Q: What surface of the target does this binder cover?

A: The target is a septation protein of the SpoVG family, and the binder, an antibody Fv, lies across one of its strands, the short helix that follows, and an acidic stretch near the C-terminus. Every verdict on binding here comes from a prediction, and the structures too are computed rather than measured.

Q: Here is the target sequence: MIDLTDLRFTSAPPHLRASGLLGWVRFVTLDGLVIDGVGVRRTREGIFALSFPERTSRDGTRHAIVRPVDDRTRREIEDAVFDALDIDPEEVQP

And here is the starting design: VH: EVQLVESGGGLVQPGGSLRLSCAASGYTFSNFALHWVRQAPGKGLEWIGGIYAGEGYTIFSPKFKGRFTISADTSKNTAYLQMNSLRAEDTAVYYCARLTLSNYLLYWGQGTLVTVSS VL: DIQMTQSPSSLSASVGDRVTITCRASSSSSSSSYHWYQQKPGKAPKLLIYSATRLGSGVPSRFSGSRSGTDFTLTISSLQPEDFATYYCQQYDLSSDLSTFGQGTKVEIK

Co-folded model of the target and the binder:
């Protein structure tokens, strides 16, 4: 899966944190790829989630730069990242 | 195991300066903010401010802005509280603590005593 | 400026008593989180409750937290000898990164 020994978090400024973007993580895969710019978000429902980096083409179409292959893989990456950041995934703020 | 160890406390005269250190271990230093909280003898907890070491971003309670400075050295996994123009009312135990992304202070040091007295 | 007004400032109780401590935030904020800490003499504070209602790791189930608007309550359902301590509430304002502690409540043996 992913190698979390090199996981690094960079906090977002306060106005972005207040809007739900807490910061970004960087980690290294077992095959040696650095995955950077993965957003750590709190959704409007108060749930923690990862936001994988995208590029917007000239016509406004969004393209993933990197993404989990399926929902199970997304949850596994999220569990590993949230554990490394001491995030309680069951936490929902009122 | 996450550990935070404060040091640098001691006796200082009014008007003097002192730098406290918070040595962190057991986690990736730049991933979490470190905050300073003080407690005067027989009194309650008072939040001073904090730092995200990787970005160098600092915040302060308005009460302390201008006299106190927070910094960090990521190569030493250490945060600092620089206190200037010290007064008798700055006498307190000074704690450092690590903030979680849900904004509570989970890991605390044991504190270092600063005494400001003639 | 956000103020956390904690009451009572002290109380006396017997082992087995139900104890309730309250904090009131001076203004409502949807971007704030609220926490409770326990502190024994000569020791650093220890997290009890985070995000108003969630029990910290290793904290006994006799501790609970609740919220109604700007009013926050810590309850100890059956006071134990090790619960004689001072309790603090805290607000963290996410929009400013400013934080404030309540004045504390000392729980003493009757």

How do we tell their residues apart?

A: Binder residues carry HC for the heavy chain or LC for the light chain, and all others belong to the target. Numbering runs sequentially along each chain, with no antibody scheme. Each trial is made on, and compared with, the best design so far, called the baseline.

Q: If we introduce HC N31Q, should we expect the binder to improve?

A: No, expect a large decline. HC Asn31, in CDR-H1, hydrogen bonds to the target backbone at Leu7 and Phe9 and rests against Arg8, Phe9 and Leu85. Glutamine carries the same amide one carbon farther out, which may spoil that fit, but the variant has no reliably modelled complex to inspect.

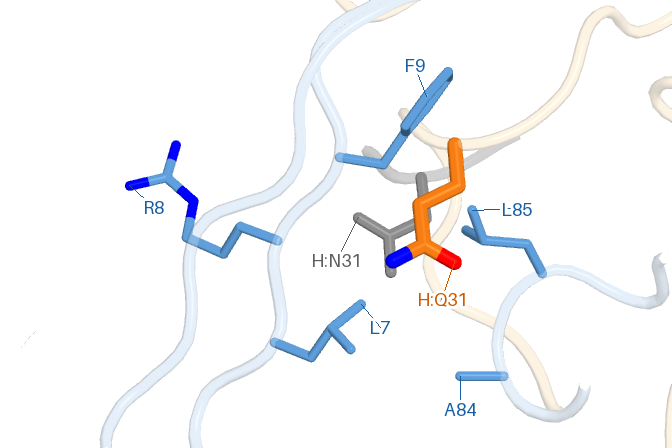
HC N31Q beside target Leu7, Arg8, Phe9 and Leu85, with the old side chain gray, the new one orange and target residues blue. The close-ups each come from a single predicted structure, whose polar contacts are dashed; the text counts only contacts that most of the models share.

Q: Does LC S33K make the binder bind the target better?

A: No, it is predicted to bind worse. LC Ser33, in CDR-L1, only grazes Gln93. Lysine lies against Gln93 and forms a salt bridge with Glu91, but it also brings a positive charge close to Arg42. That repulsion plausibly outweighs the gains.

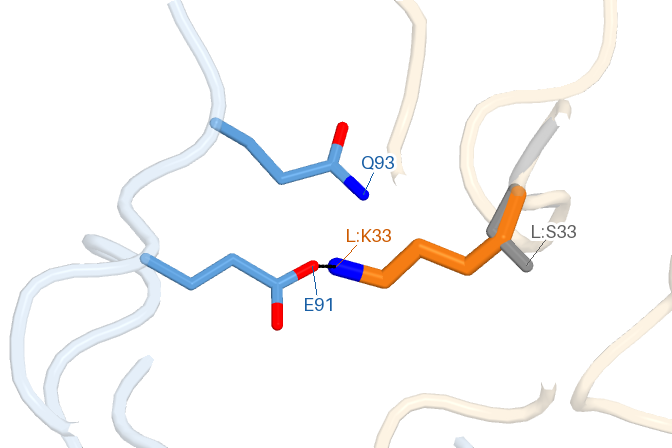
LC S33K with target Glu91 and Gln93.

Q: Is the variant with HC T28I and HC E55Y a weaker or stronger partner for the target?

A: Weaker, the prediction suggests. HC position 28 skims Leu7 with either side chain. HC Glu55, in CDR-H2, sits against Thr10 and Ser11 and hydrogen bonds to the Ser11 backbone, whereas tyrosine trades these for contact with Pro13. HC Asn31 also loses its bond to Leu7. A looser hold on the strand is a likely cause, though the two replacements are not separated.

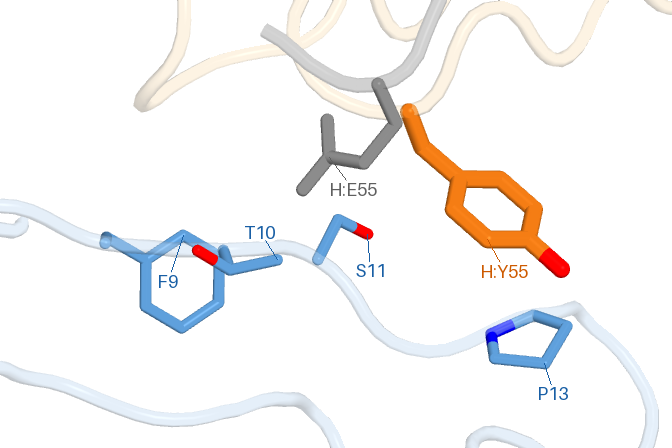
HC E55Y with target Thr10, Ser11 and Pro13.

Q: Should we expect an improvement from HC N31D?

A: No, expect a decline. Aspartate keeps the hydrogen bond to the Phe9 backbone and adds a salt bridge with Arg8, but loses the bond to Leu7 and the contact with Leu85. It has asparagine's shape without the amide's hydrogen bond donor, and the new charge pair apparently does not compensate.

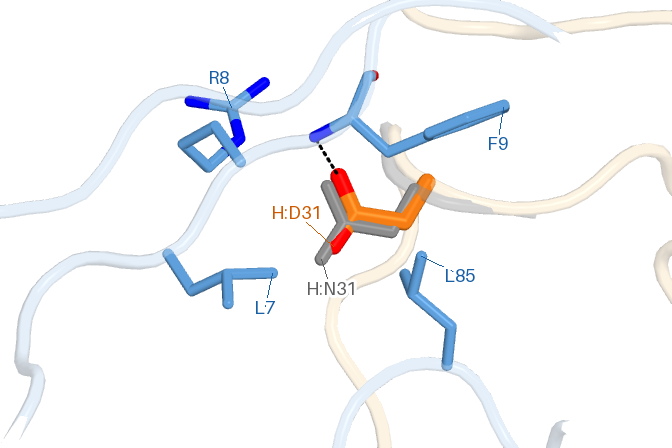
HC N31D with target Leu7, Arg8, Phe9 and Leu85.

Q: Does HC Y107K make it bind better?

A: No, predicted binding stays about the same. HC Tyr107, in CDR-H3, hardly reaches Asp86, and lysine finds no lasting partner. Elsewhere, contacts with Arg8 and Phe48 appear while some LC contacts with Glu91 go. Simply putting a positive charge near an acidic stretch does not ensure a salt bridge.

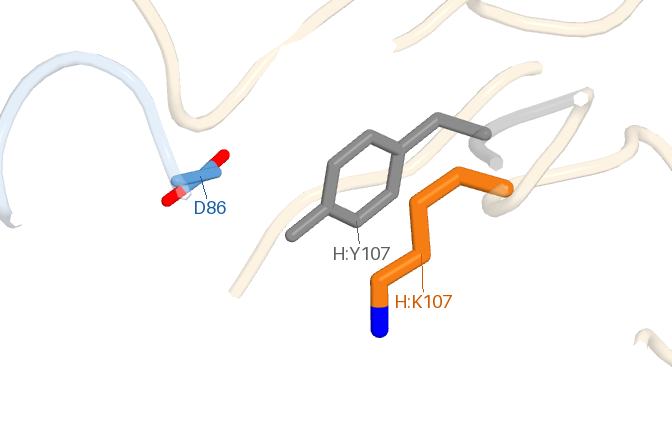
HC Y107K with target Asp86.

Q: With HC F32Y and HC S102R together, is the binder a weaker or stronger partner?

A: Much weaker, by prediction. In the baseline, HC Phe32 of CDR-H1 leans on Leu85 and Asp86, and HC Ser102 of CDR-H3 hydrogen bonds to Glu91. Both replacements add bulk, so crowding is possible. No dependable placement emerges for the variant, however, and this trial alone cannot assign the blame.

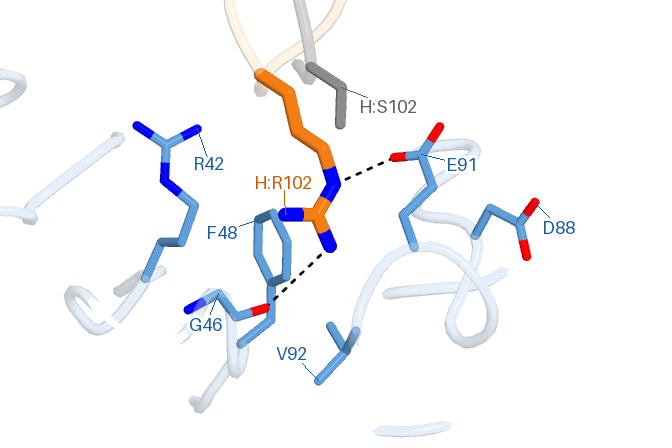
HC S102R with target Arg42, Phe48, Asp88 and Glu91.

Q: If we introduce HC R98K, should the binder improve?

A: No, expect no meaningful change. HC Arg98, at the base of CDR-H3, forms a salt bridge with Asp86, and lysine preserves it, so either positive side chain seems to serve. HC Leu101 picks up Phe48, while the LC loses contacts with Glu90 and Glu91.

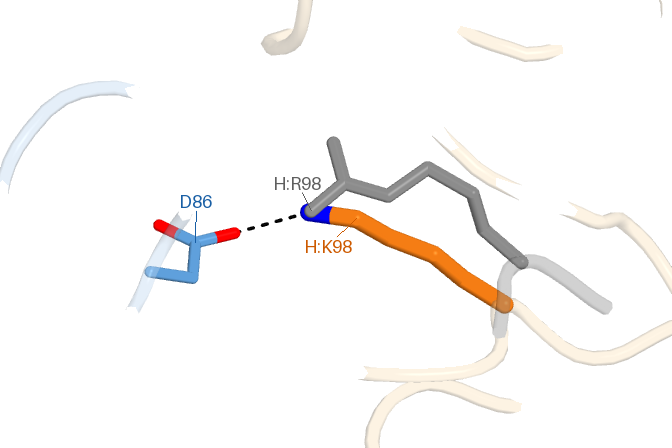
HC R98K with target Asp86.

Q: Does HC T28P help binding?

A: No, computed binding is about level. HC Thr28, in CDR-H1, only brushes Leu7, and proline makes no consistent contact. The rest of the interface holds, suggesting that this peripheral spot tolerates a more rigid backbone.

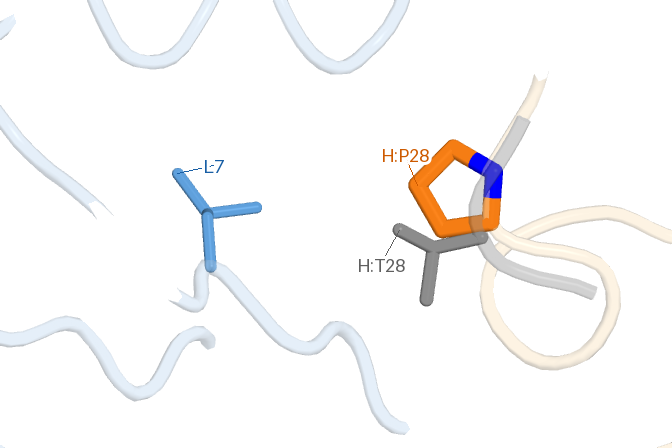
HC T28P with target Leu7.

Q: Is HC F32Y on its own a weaker or stronger partner?

A: Far weaker, it appears from the prediction. Tyrosine adds only a hydroxyl to the ring that meets Leu85 and Asp86, yet the complex can no longer be modelled with confidence. Perhaps that rigid extension has no room. This replacement is enough to account for the earlier pair's decline, leaving the effect of HC S102R unknown.

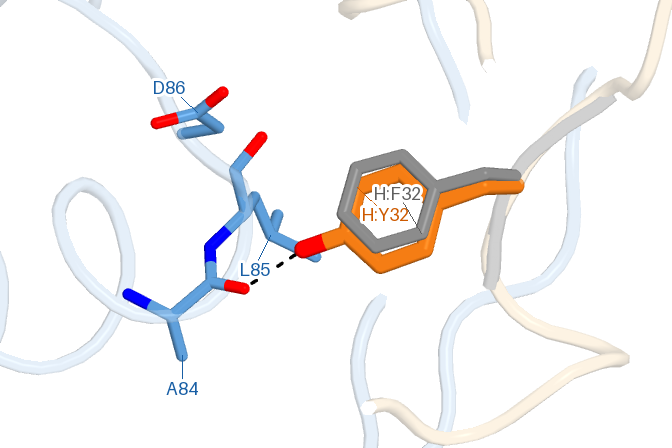
HC F32Y with target Ala84, Leu85 and Asp86.

Q: Should we expect HC F32K to improve the binder?

A: No, expect a decline. Lysine still touches Leu85 and forms a salt bridge with Asp86, while LC hydrogen bonds to Glu90 and Glu91 disappear. A flexible chain may adapt to this site while filling it less well than the phenyl ring does.

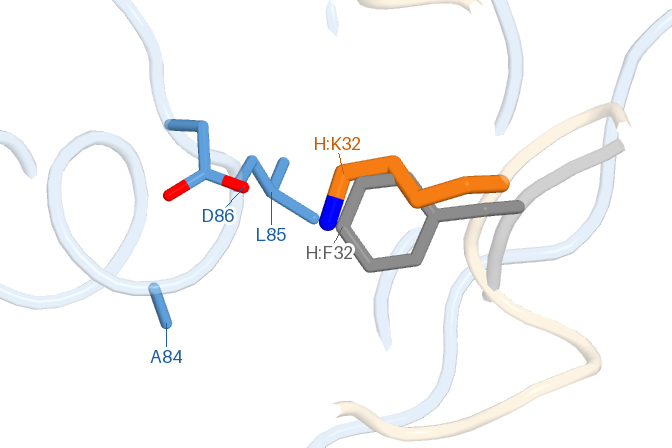
HC F32K with target Ala84, Leu85 and Asp86.

Q: Does HC S102Y make it bind the target better?

A: No, modelled binding gets worse. Serine's hydrogen bond to Glu91 gives way to a ring that contacts Phe48, Ile87 and Glu91, plus a bond to the Asp88 backbone. Meanwhile LC Tyr50 and LC Ser51 lose contacts with Glu91, and LC Arg54 its bond to Glu90. The larger residue may gain its contacts at its neighbours' expense.

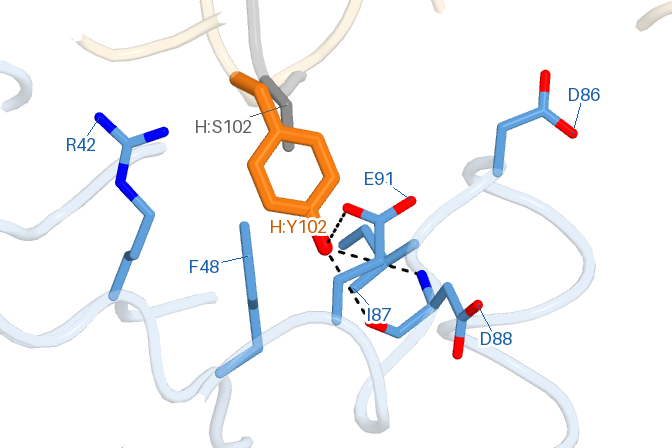
HC S102Y with target Phe48, Ile87, Asp88 and Glu91.

Q: Is the HC N31I variant a weaker or stronger partner?

A: Much weaker, according to the prediction. Isoleucine's side chain cannot make asparagine's hydrogen bonds to Leu7 and Phe9, and its branching near the backbone may fit poorly against the strand. That remains an inference, since the variant's bound arrangement is uncertain.

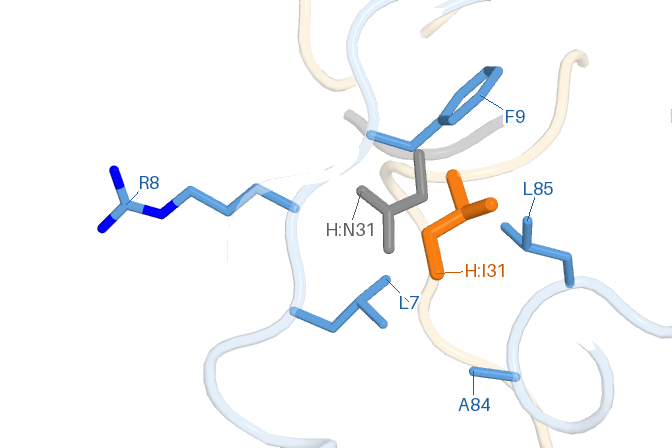
HC N31I with target Leu7, Arg8, Phe9 and Leu85.

Q: If we introduce HC Y107N and LC Y50W, should we expect an improvement?

A: No, expect little change, so the starting design remains the baseline. HC Asn107 makes no steady contact. LC Tyr50, a framework residue, hydrogen bonds to Asp88 and lies against Glu91, and tryptophan keeps only the latter contact. Other links to Leu7, Ile87 and Glu91 go while one to Phe48 appears, so the contacts do not readily explain the even result.

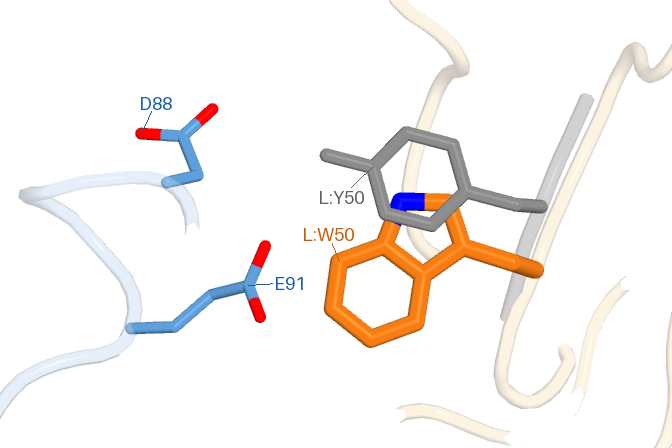
LC Y50W with target Asp88 and Glu91.

Q: Does LC S33E make the binder bind better?

A: Yes, predicted binding goes up, and this becomes the baseline. In place of serine's faint touch on Gln93, glutamate forms a salt bridge with Arg42. LC Ser51 switches its hydrogen bond from Glu91 to Arg42, HC Leu101 reaches Phe48 and HC Thr28 meets Arg8, though LC Arg54 lets go of Glu90 and Glu91. Since lysine here fares worse, complementing the charge of Arg42 seems to be what matters.

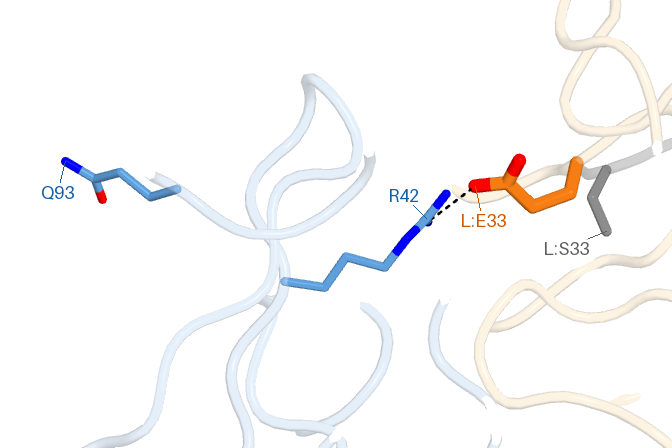
LC S33E with target Arg42 and Gln93.

Q: Does adding HC N31F and HC T100N give a weaker or stronger partner?

A: Stronger, the prediction indicates, and both join the baseline. HC Phe31 gives up asparagine's hydrogen bonds but spreads over Leu7, Arg8, Phe9 and Leu85. In CDR-H3, HC Asn100 bonds to the Asp86 backbone, where threonine has no stable contact. HC Tyr52 also gains packing and a hydrogen bond with Arg17, while HC Thr28 leaves Arg8. A flat ring may suit this surface as isoleucine does not, but neither replacement can be credited alone.

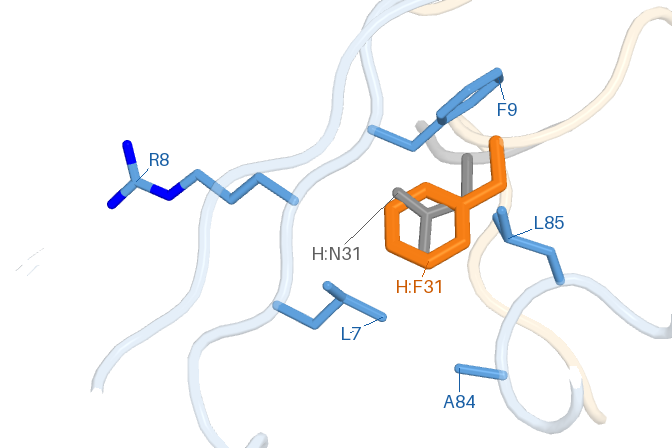
HC N31F with target Leu7, Arg8, Phe9 and Leu85.

Q: If we introduce LC S31N, should we expect a gain?

A: No, expect essentially the same binding, and the baseline keeps serine. Both small polar residues at this CDR-L1 position sit just at the edge of Ala18, with no other contacts changing.

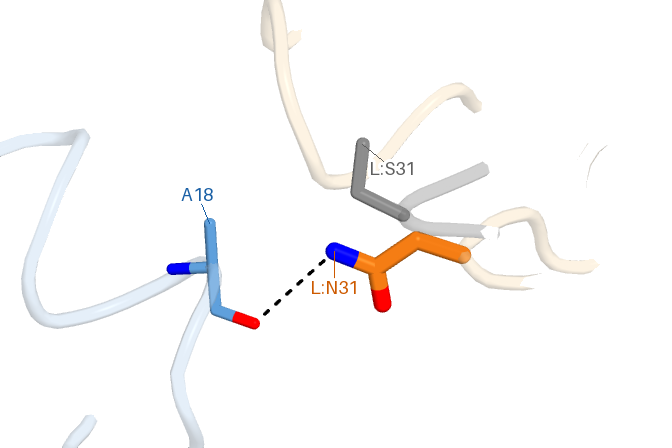
LC S31N with target Ala18.

Q: Does HC G54Q improve binding?

A: Yes, computed binding rises, and the replacement is carried forward. HC Gly54, in CDR-H2, has no side chain and no regular contact, whereas glutamine hydrogen bonds to the Phe9 backbone. HC Tyr52 loses its bond to Arg17. The gain plausibly comes from giving Phe9 a polar partner again, a role HC Asn31 fills in the starting design.

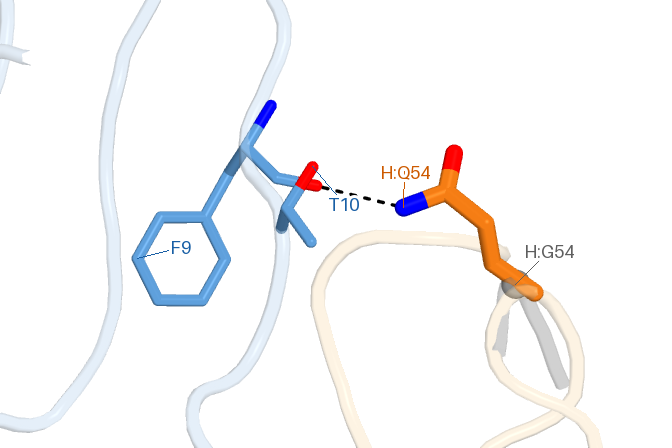
HC G54Q with target Phe9 and Thr10.

Q: Is the HC Y57G variant a weaker or stronger partner?

A: Weaker, as modelled, so tyrosine stays. HC Tyr57 rests on Pro14, a contact glycine cannot supply. HC Gln54 also loses its bond to Phe9, and HC Glu55 its packing against Thr10 and Ser11, although HC Tyr52 regains its bond to Arg17. The ring may help position CDR-H2, and glycine may loosen the loop.

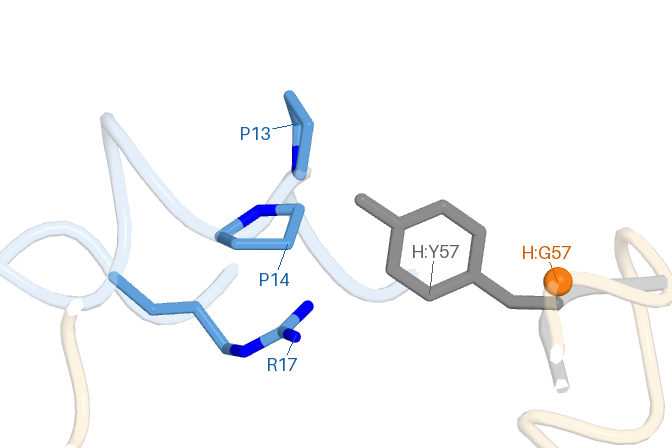
HC Y57G with target Pro13, Pro14 and Arg17.

Q: Which design comes out best overall?

A: The one carrying LC S33E, HC N31F, HC T100N and HC G54Q. It is predicted to bind far better than the start, with a confidently modelled interface.

Its sequence is: VH: EVQLVESGGGLVQPGGSLRLSCAASGYTFSFFALHWVRQAPGKGLEWIGGIYAQEGYTIFSPKFKGRFTISADTSKNTAYLQMNSLRAEDTAVYYCARLNLSNYLLYWGQGTLVTVSS VL: DIQMTQSPSSLSASVGDRVTITCRASSSSSSSEYHWYQQKPGKAPKLLIYSATRLGSGVPSRFSGSRSGTDFTLTISSLQPEDFATYYCQQYDLSSDLSTFGQGTKVEIK

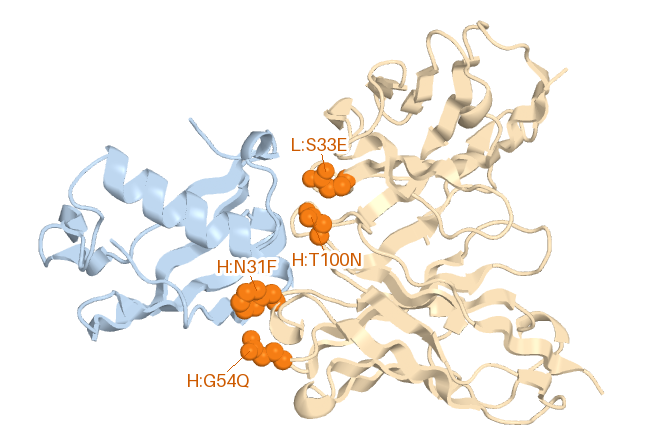
The whole final complex, with the target pale blue, the binder pale orange and side chains that differ from the start as orange spheres.

Q: What does this target want from a binder?

A: Along the strand from Leu7 to Ser11, the predictions favor close packing combined with hydrogen bonds to the backbone. HC Phe31, introduced together with HC Asn100, supplies an aromatic face, and the long polar side chains of HC Gln54 and HC Glu55 supply the bonds. At the adjoining helix, HC Tyr57 covers Pro14 and LC Asp97 pairs with Arg17.

Around Leu85, they favor hydrophobic residues: HC Phe32, and HC Leu101, which also meets Phe9, Phe48 and Ile87. Asp86 takes a positive partner at HC position 98 and a backbone hydrogen bond from HC Asn100. Arg42 is best served by an acid at LC position 33, with the small LC Ser51 and HC Ser102 bonding to it as well.

The predictions argue against lysine at LC position 33, tyrosine or lysine at HC position 32, tyrosine at HC position 102, glycine at HC position 57, and glutamine, isoleucine or aspartate at HC position 31. Replacements at the fringe, at HC positions 28 and 107 or LC position 31, offer little. Within the interface, even a conservative replacement can be costly, and a new salt bridge seems to help only when the surrounding shape and charge also suit it.